Designing a minibinder against ribosomal protein uL24

How does a small protein grip a surface where charged and oily side chains sit side by side? This site on the large ribosomal subunit protein uL24 of Chromohalobacter salexigens is mostly strand, with arginines and lysines among hydrophobic residues. A binder must cover the hydrophobic patches while leaving the charges access to water or a partner. No binding measurements enter this account; every structure and effect is a computed prediction.

The target sequence: MRKIKRDDEVIVIAGKDKGKRGTIKRVLQDGCYVVSGVNMIKRHTKPNPMQGKQGGIVEREAPIHASNVAIFNQETGKADRVGFQIQEDGTKVRIYKSTQKQIDA

The starting binder, 92 residues long: DDDFRVRNLRRLRPRYFKDEDGDDDEYVEYYFAKVGNENFYFYFYTFSNGDKELWYEPIDGDDDVILSDEVIKEVYEMIKYYYRKEVEEEEQ

The predicted pose of the binder on its target:
Amino acid sequence: MRKIKRDDEVIVIAGKDKGKRGTIKRVLQDGCYVVSGVNMIKRHTKPNPMQGKQGGIVEREAPIHASNVAIFNQETGKADRVGFQIQEDGTKVRIYKSTQKQIDA
Amino acid sequence: DDDFRVRNLRRLRPRYFKDEDGDDDEYVEYYFAKVGNENFYFYFYTFSNGDKELWYEPIDGDDDVILSDEVIKEVYEMIKYYYRKEVEEEEQ
């Protein structure tokens, strides 16, 4: 089964952030990821004059659906797909399909 | 002020997020609304401790747009009025 993991480099292939690259920060249930610098949303923090705090704007990455991202292959500079390869010792490793090279070197 | 009025608020499909560490589920209600001439998504988070947060982003506009505190308060109150009232009525 193909799986993108935390710390993978990915590229957005659909939606408003198409073409942006980022690193997987979190893998969520329900087929979503949190990708660094992708799908940014804003919230207003409340001022607290009693404590001298002024309100401000904070940003975070919102979840993005897995169908909108692909593994990014640094060698080709393009989106790629994850394949699997059985090593001589029987272990299963992830590979980039276009180059057949390991993702987790 | 009509140009910046919040209009067409509607609830979209909510999402329920868990991560691998699992104890603090997040429930997110998604909303669409128009503010002035621009369309926005609003994200109403409810955390397991009962805390609530309202986040937003433009749909097709400038990613750098910042809504006023008055707009944020209005959206928050509209969500409470239209959707908390429905929830409270069902839980009697």
């Amino acid at each position: 089964m193909r799986k993108i993991k935390r710390d993978d480099e990915v590229i957005v292939i659909a939606g408003k952030d198409k073409g942006k690259r980022g690193t997987i920060k979190r893998v969520l249930q329900d087929g979503c990821y949190v990708v660094s610098g992708v799908n940014m949303i804003k919230r207003h923090t409340k001022p607290n004059p009693m404590q001298g705090k002024q309100g401000g704007i904070v940003e975070r990455e919102a979840p993005i659906h897995a169908s909108n991202v692909a593994i990014f292959n640094q060698e080709t500079g393009k989106a790629d797909r994850v394949g699997f390869q059985i090593q001589e010792d029987g272990t299963k490793v992830r590979i980039y399909k276009s180059t057949q090279k390991q993702i987790d070197a | 002020d009509d140009d910046f009025r919040v209009r067409n608020l509607r609830r979209l499909r909510p999402r329920y997020f868990k991560d691998e560490d699992g104890d603090d589920d997040e429930y997110v209600e998604y909303y669409f609304a128009k503010v002035g001439n621009e369309n926005f998504y609003f994200y109403f988070y409810t955390f397991s401790n009962g805390d609530k947060e309202l986040w937003y982003e433009p749909i097709d506009g400038d990613d750098d747009v910042i809504l006023s505190d008055e707009v944020i308060k209005e959206v928050y109150e509209m969500i409470k009025y239209y959707y908390r009232k429905e929830v409270e009525e069902e839980e009697q």

In the starting model, the binder's fourth strand runs along target residues 41 to 44, with binder Y56 making a backbone hydrogen bond to target K42. The binder's first strand meets target L28, Q29, C32 and P63. Each candidate carries one or more swaps in the binder and is compared with the incumbent, the best design so far.

Candidate 1. What do K18M and D64K do together? Prediction: binding is weaker, and no reliable pose emerges. Binder K18 rests against target Q29 and shares a backbone hydrogen bond with it, while binder D64 grazes target K42. Methionine removes a charge, and the new lysine may repel target K42, but either swap could be responsible.

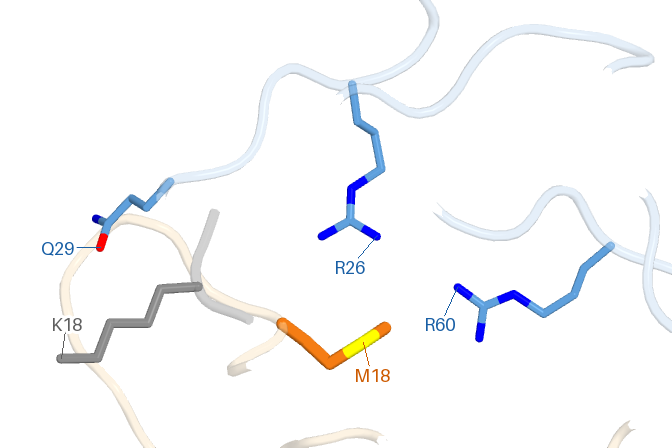
K18M, overlaid on the earlier pose near target R26, Q29 and R60, with the old side chain gray, the new one orange and target residues blue. Dashes in these pictures mark polar contacts in a single prediction; the discussion ignores those that don't recur across predictions.

Candidate 2. How does the binder respond to F17Y, Y45N, E53P and D64Q? Prediction: a large loss, with no dependable pose. In the incumbent, F17 covers target L28, C32 and P63, Y45 leans on target R60, E53 forms a salt bridge with target R43, and D64 skims target K42. Proline is a plausible culprit, since it removes that bridge and lacks the backbone NH that strands use to pair.

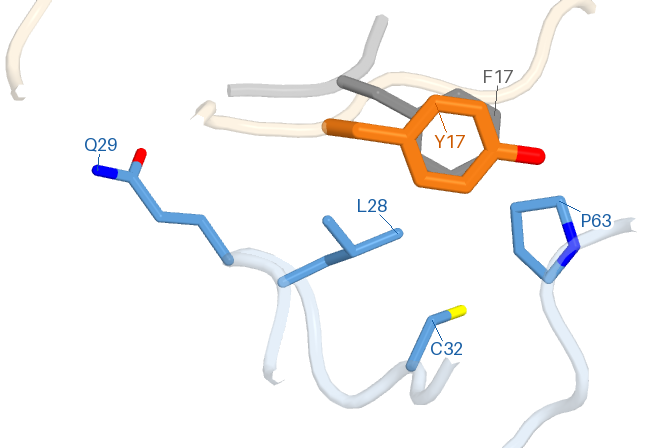
F17Y, overlaid on the earlier pose, with target L28, Q29, C32 and P63.

Candidate 3. What follows from K18T and Y56Q? Prediction: the pair is expected to reduce affinity, and the pose becomes uncertain. Besides its backbone bond, binder Y56 lies against target K42 and H44 and hydrogen-bonds to the histidine. Glutamine can hydrogen-bond but offers no ring to pack with. Threonine also shortens the side chain beside target Q29, so the cause stays open.

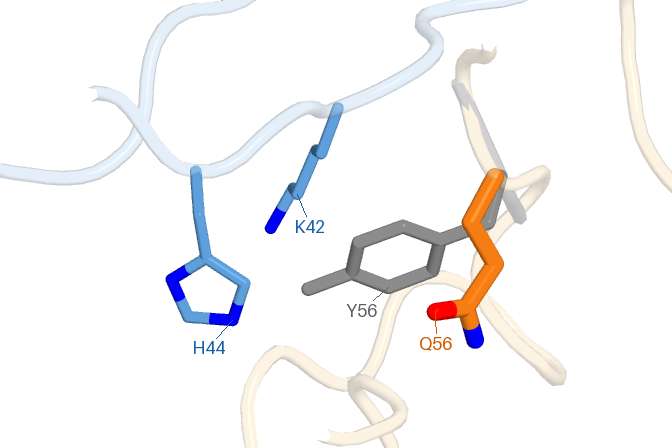
Y56Q with target K42 and H44.

Candidate 4. What about R15S, F17L, E26D and I66K? Prediction: the design ranks far worse and cannot be placed with confidence. Binder R15 and E26 make only glancing contacts, whereas F17 covers a hydrophobic patch and I66 nestles against target K42 and I57. Lysine at 66 would bring positive charge beside target K42, a possible cause that this combination cannot isolate.

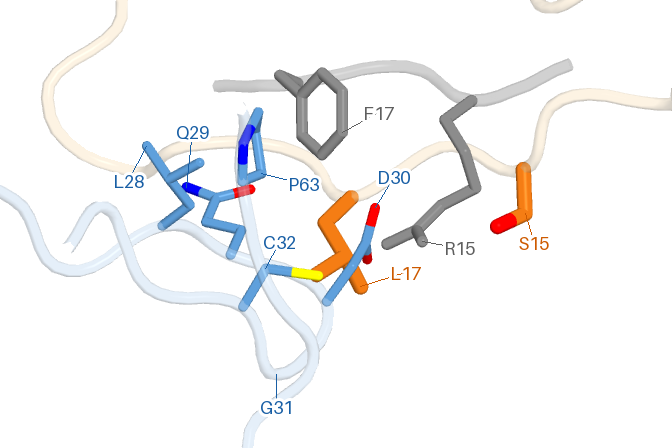
F17L and R15S, overlaid on the earlier pose, with target L28, Q29, D30, G31, C32 and P63.

Candidate 5. What comes of L67I and S68Q, in the loop before the binder's helix? Prediction: both are tolerated together, without a gain, and the incumbent stays. Position 67 keeps its hydrogen bond to target H44, presumably because that bond uses the backbone. Position 68 only brushes the same histidine, before and after.

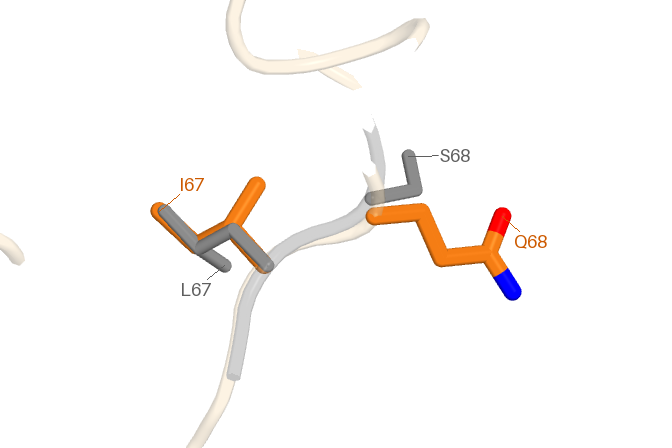
L67I and S68Q, with no target residue close enough to draw.

Candidate 6. How do F17L and I72Y fare? Prediction: binding is stronger, and this becomes the incumbent. Binder L17 retains only target P63 from the patch that phenylalanine covered. On the helix, however, Y72 reaches target R43 as well as H44, and a ring suits the flat faces of both. Binder R15 also gains a salt bridge with target D30, and binder D19 a backbone hydrogen bond to target Q29. Tyrosine looks the likelier contributor, though neither swap is tested alone.

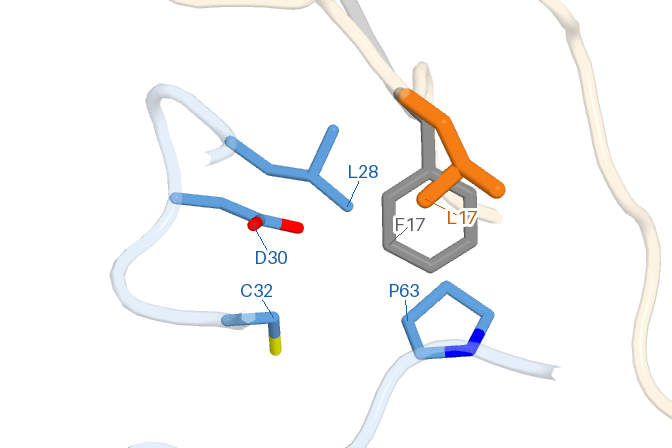
F17L with target L28, D30, C32 and P63.

Candidate 7. What happens with R15H and Y72E? Prediction: the pair is damaging. Binder H15 gives up the salt bridge with target D30, and E72 touches target H44 but no longer R43, despite the opposite charge. Some packing appears elsewhere, but the bonds from binder D19, E53 and Y56 to target Q29, R43 and H44, respectively, disappear. Losing the ring at 72 may unsettle its neighbours, though R15H could share the blame.

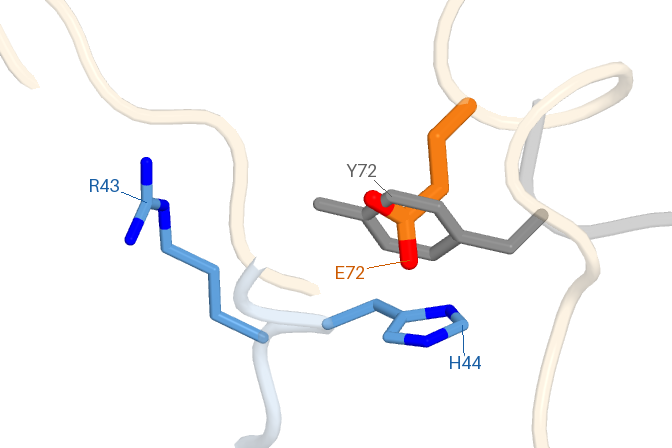
Y72E with target R43 and H44.

Candidate 8. What does W55Y do alone, in the middle of the fourth strand? Prediction: it is expected to enhance affinity, and it is carried forward. Tryptophan spreads over target I41, K42, R43, V58, E59 and R60. Tyrosine lets go of V58 and E59, keeps the rest, and adds a hydrogen bond to R43, while binder Y45 now meets target I41. This gain belongs to a single swap, and suggests that a good fit with a polar partner matters more here than ring size.

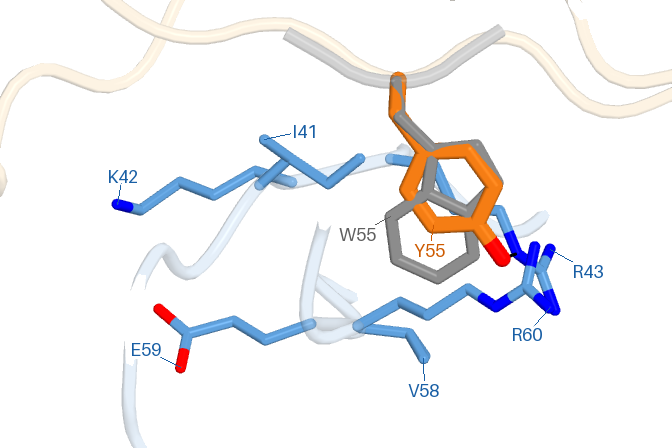
W55Y with target I41, K42, R43, V58, E59 and R60.

Candidate 9. Where do L17Y, Y43L, E57T and D63P take the design? Prediction: it ranks better, and all four enter the incumbent. Binder Y17 recovers target L28 and C32 alongside P63. Binder L43 and T57 both stay against target I41, with T57 replacing a salt bridge to target K16 by a hydrogen bond. Binder P63 preserves the backbone bond to target K42 and removes a negative charge near target D17.

Better coverage and less repulsion may outweigh the loss of binder R15's salt bridge, D19's backbone bond and Y45's contact with target R60. Since Y17 also appears in candidate 2, it is unlikely to explain that predicted loss by itself.

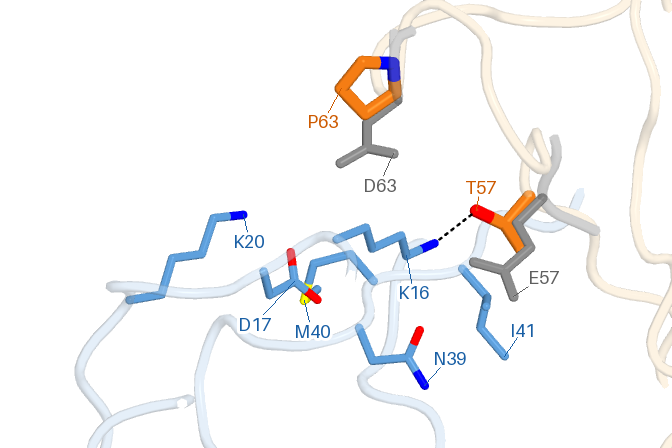
E57T and D63P with target K16, D17, K20, N39, M40 and I41.

Candidate 10. What is the effect of K52P, at a position with no lasting target contact? Prediction: binding is weaker. Proline makes no steady contact either, yet binder Y17 loses target C32, and binder F47 loses target R60 as Y45 regains it. Position 52 lies in the fourth strand, so proline may distort the sheet that presents these side chains.

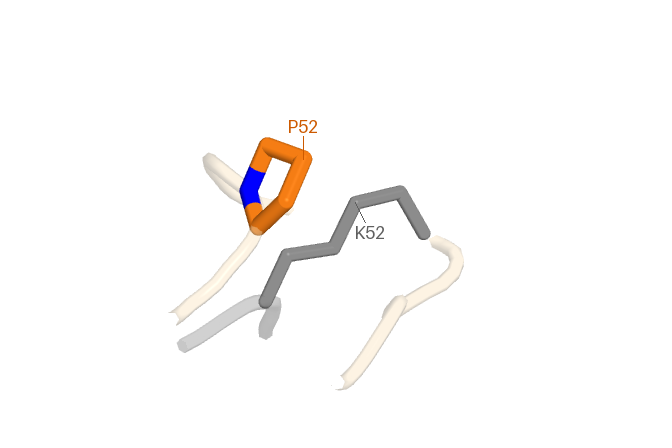
K52P, with no target residue near enough to show.

Candidate 11. And E89P, near the binder's C terminus? Prediction: the ranking is essentially unchanged, and the swap is not kept. Neither residue engages the target steadily. This terminal loop probably accommodates proline more readily than an interface strand does.

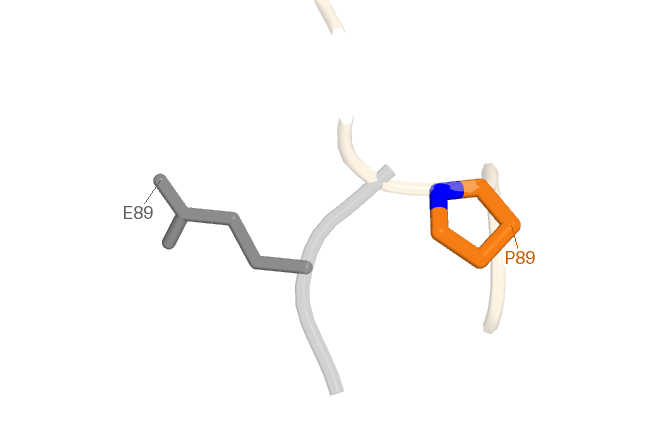
E89P, with the old binder overlaid on the new pose and no target residue in drawing range.

Candidate 12. What results from Y45Q, L54Y, Y56W and Y72T? Prediction: a large loss, leaving no trustworthy pose. The incumbent's Y45 contacts target I41, Y56 holds target K42 and H44, and Y72 covers target R43 and H44. All three tyrosines go at once, while position 54, marginal to the interface, grows bulkier. Tryptophan keeps a ring at 56 but changes its shape and removes the hydroxyl. The individual costs cannot be separated.

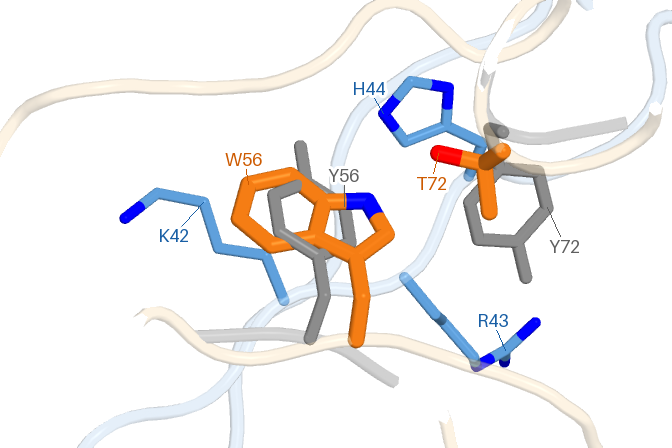
Y56W and Y72T, overlaid on the earlier pose, with target K42, R43 and H44.

Candidate 13. How do L43M, L54F, Y55L and Y56H compare with the incumbent? Prediction: binding is far weaker, and the placement is unresolved. Binder L43 sits on target I41, and L54 just reaches target K42 and R43. Leucine at 55 cannot supply tyrosine's side-chain hydrogen bond to target R43, and histidine at 56 has a shorter reach toward target H44. Changing both central tyrosines is a likely, though unproven, explanation.

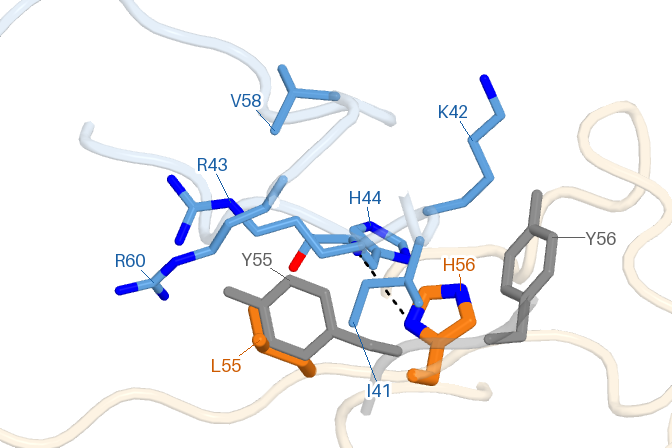
Y55L and Y56H with target I41, K42, R43, H44, V58 and R60.

Candidate 14. What does the charge reversal E77R do on the helix? Prediction: it is tolerated, with no advantage, so E77 stays. Neither side chain has a persistent target contact, which probably explains why even a basic target is indifferent.

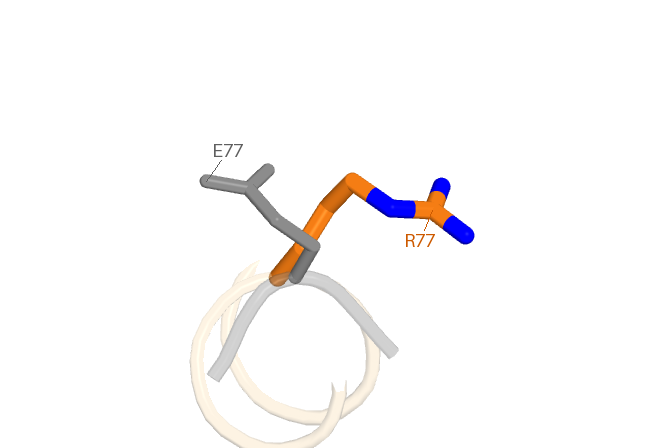
E77R, with no target residue close enough to appear.

Candidate 15. What should we expect from K18R, E26V, V35I and E74R? Prediction: the design ranks about level, and none is adopted. Binder R18 preserves both the packing and the backbone bond with target Q29, and positions 35 and 74 remain off the interface. Valine forfeits the salt bridges that the incumbent's E26 makes with target R26 and R60. New contacts from binder D21 to target R6 and binder Y45 to target R60 may compensate.

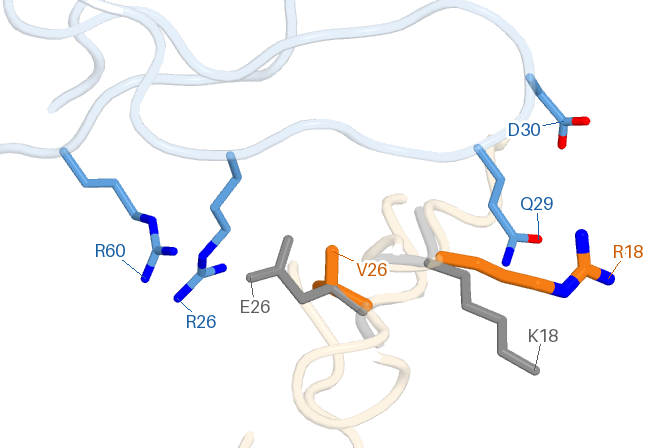
K18R and E26V with target R26, Q29, D30 and R60.

Candidate 16. What about K18Y with E26A? Prediction: the pair is expected to reduce affinity. Binder Y18 still touches target Q29 but loses the backbone bond. Binder E20 loses its backbone bond and packing with target V27, and Y17 slips off target C32. Alanine drops position 26's salt bridges, although binder D24 takes over both arginines. Because candidate 15 tolerates losing E26, disturbed backbone pairing around position 18 is the likelier cause.

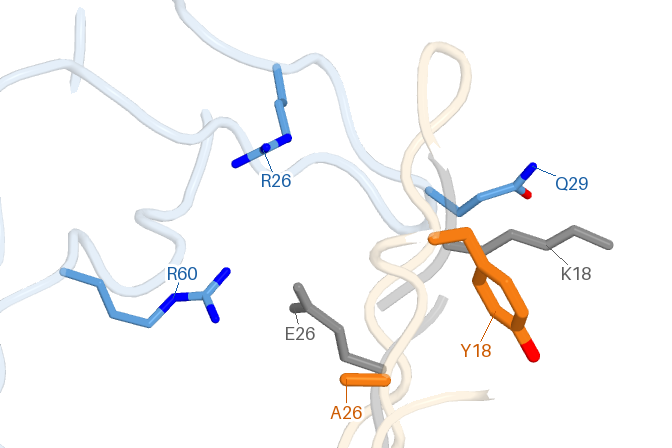
K18Y and E26A with target R26, Q29 and R60.

Candidate 17. What do N39D and Y41L change in the third strand? Prediction: there is no appreciable gain or loss, and the incumbent stands. Neither position holds the target before or after. A backbone hydrogen bond appears between binder P58 and target K16, without a clear benefit.

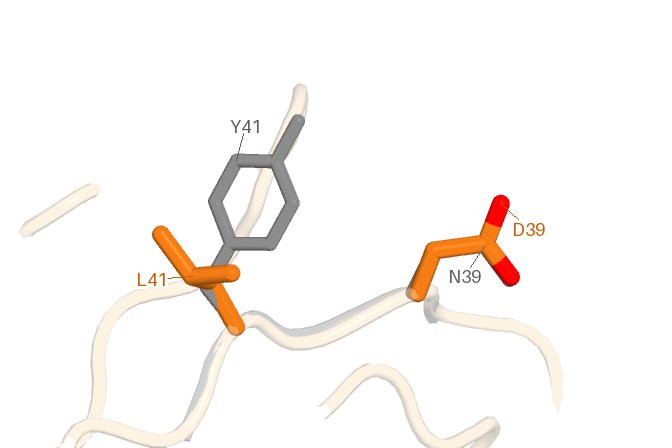
N39D and Y41L, with no target residue within drawing distance.

The best design overall is candidate 9, which ranks far better than the start and has a confidently predicted interface. It carries F17Y (by way of leucine), Y43L, W55Y, E57T, D63P and I72Y.

Its sequence: DDDFRVRNLRRLRPRYYKDEDGDDDEYVEYYFAKVGNENFYFLFYTFSNGDKELYYTPIDGDPDVILSDEVYKEVYEMIKYYYRKEVEEEEQ

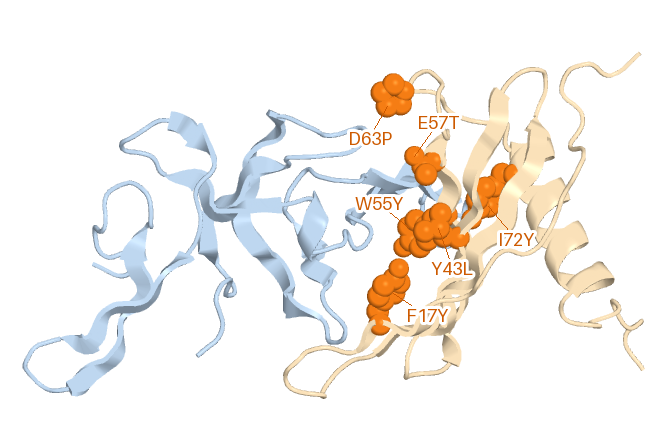
The final complex, with the target pale blue, the binder pale orange and side chains that differ from the start as orange spheres.

So what does this target want? The predictions favor tyrosines around target residues 41 to 44: binder Y55 to pack and hydrogen-bond with R43, Y56 to hold K42 and H44, and Y72 to cover R43 and H44. Only position 55 is tested alone. They also favor a ring at binder 17 over target L28, C32 and P63, though leucine can serve, and lysine or arginine at 18, with the backbone bonds to target Q29 and V27 intact.

Around that core, the favored design has hydrophobic support from binder L43 and Y45 on target I41, F47 on target R60 and I66 on target I57. Binder T57 gives target K16 a polar partner, and binder P63 avoids a like charge near target D17. Acidic binder residues D19, E20 and E53 meet target R26, R2 and R43, respectively, while the bridges from binder E26 appear replaceable.

The predictions argue against proline in the fourth strand and, less directly, against replacing Y56, putting lysine beside target K42, or disturbing the backbone pairing at the first strand.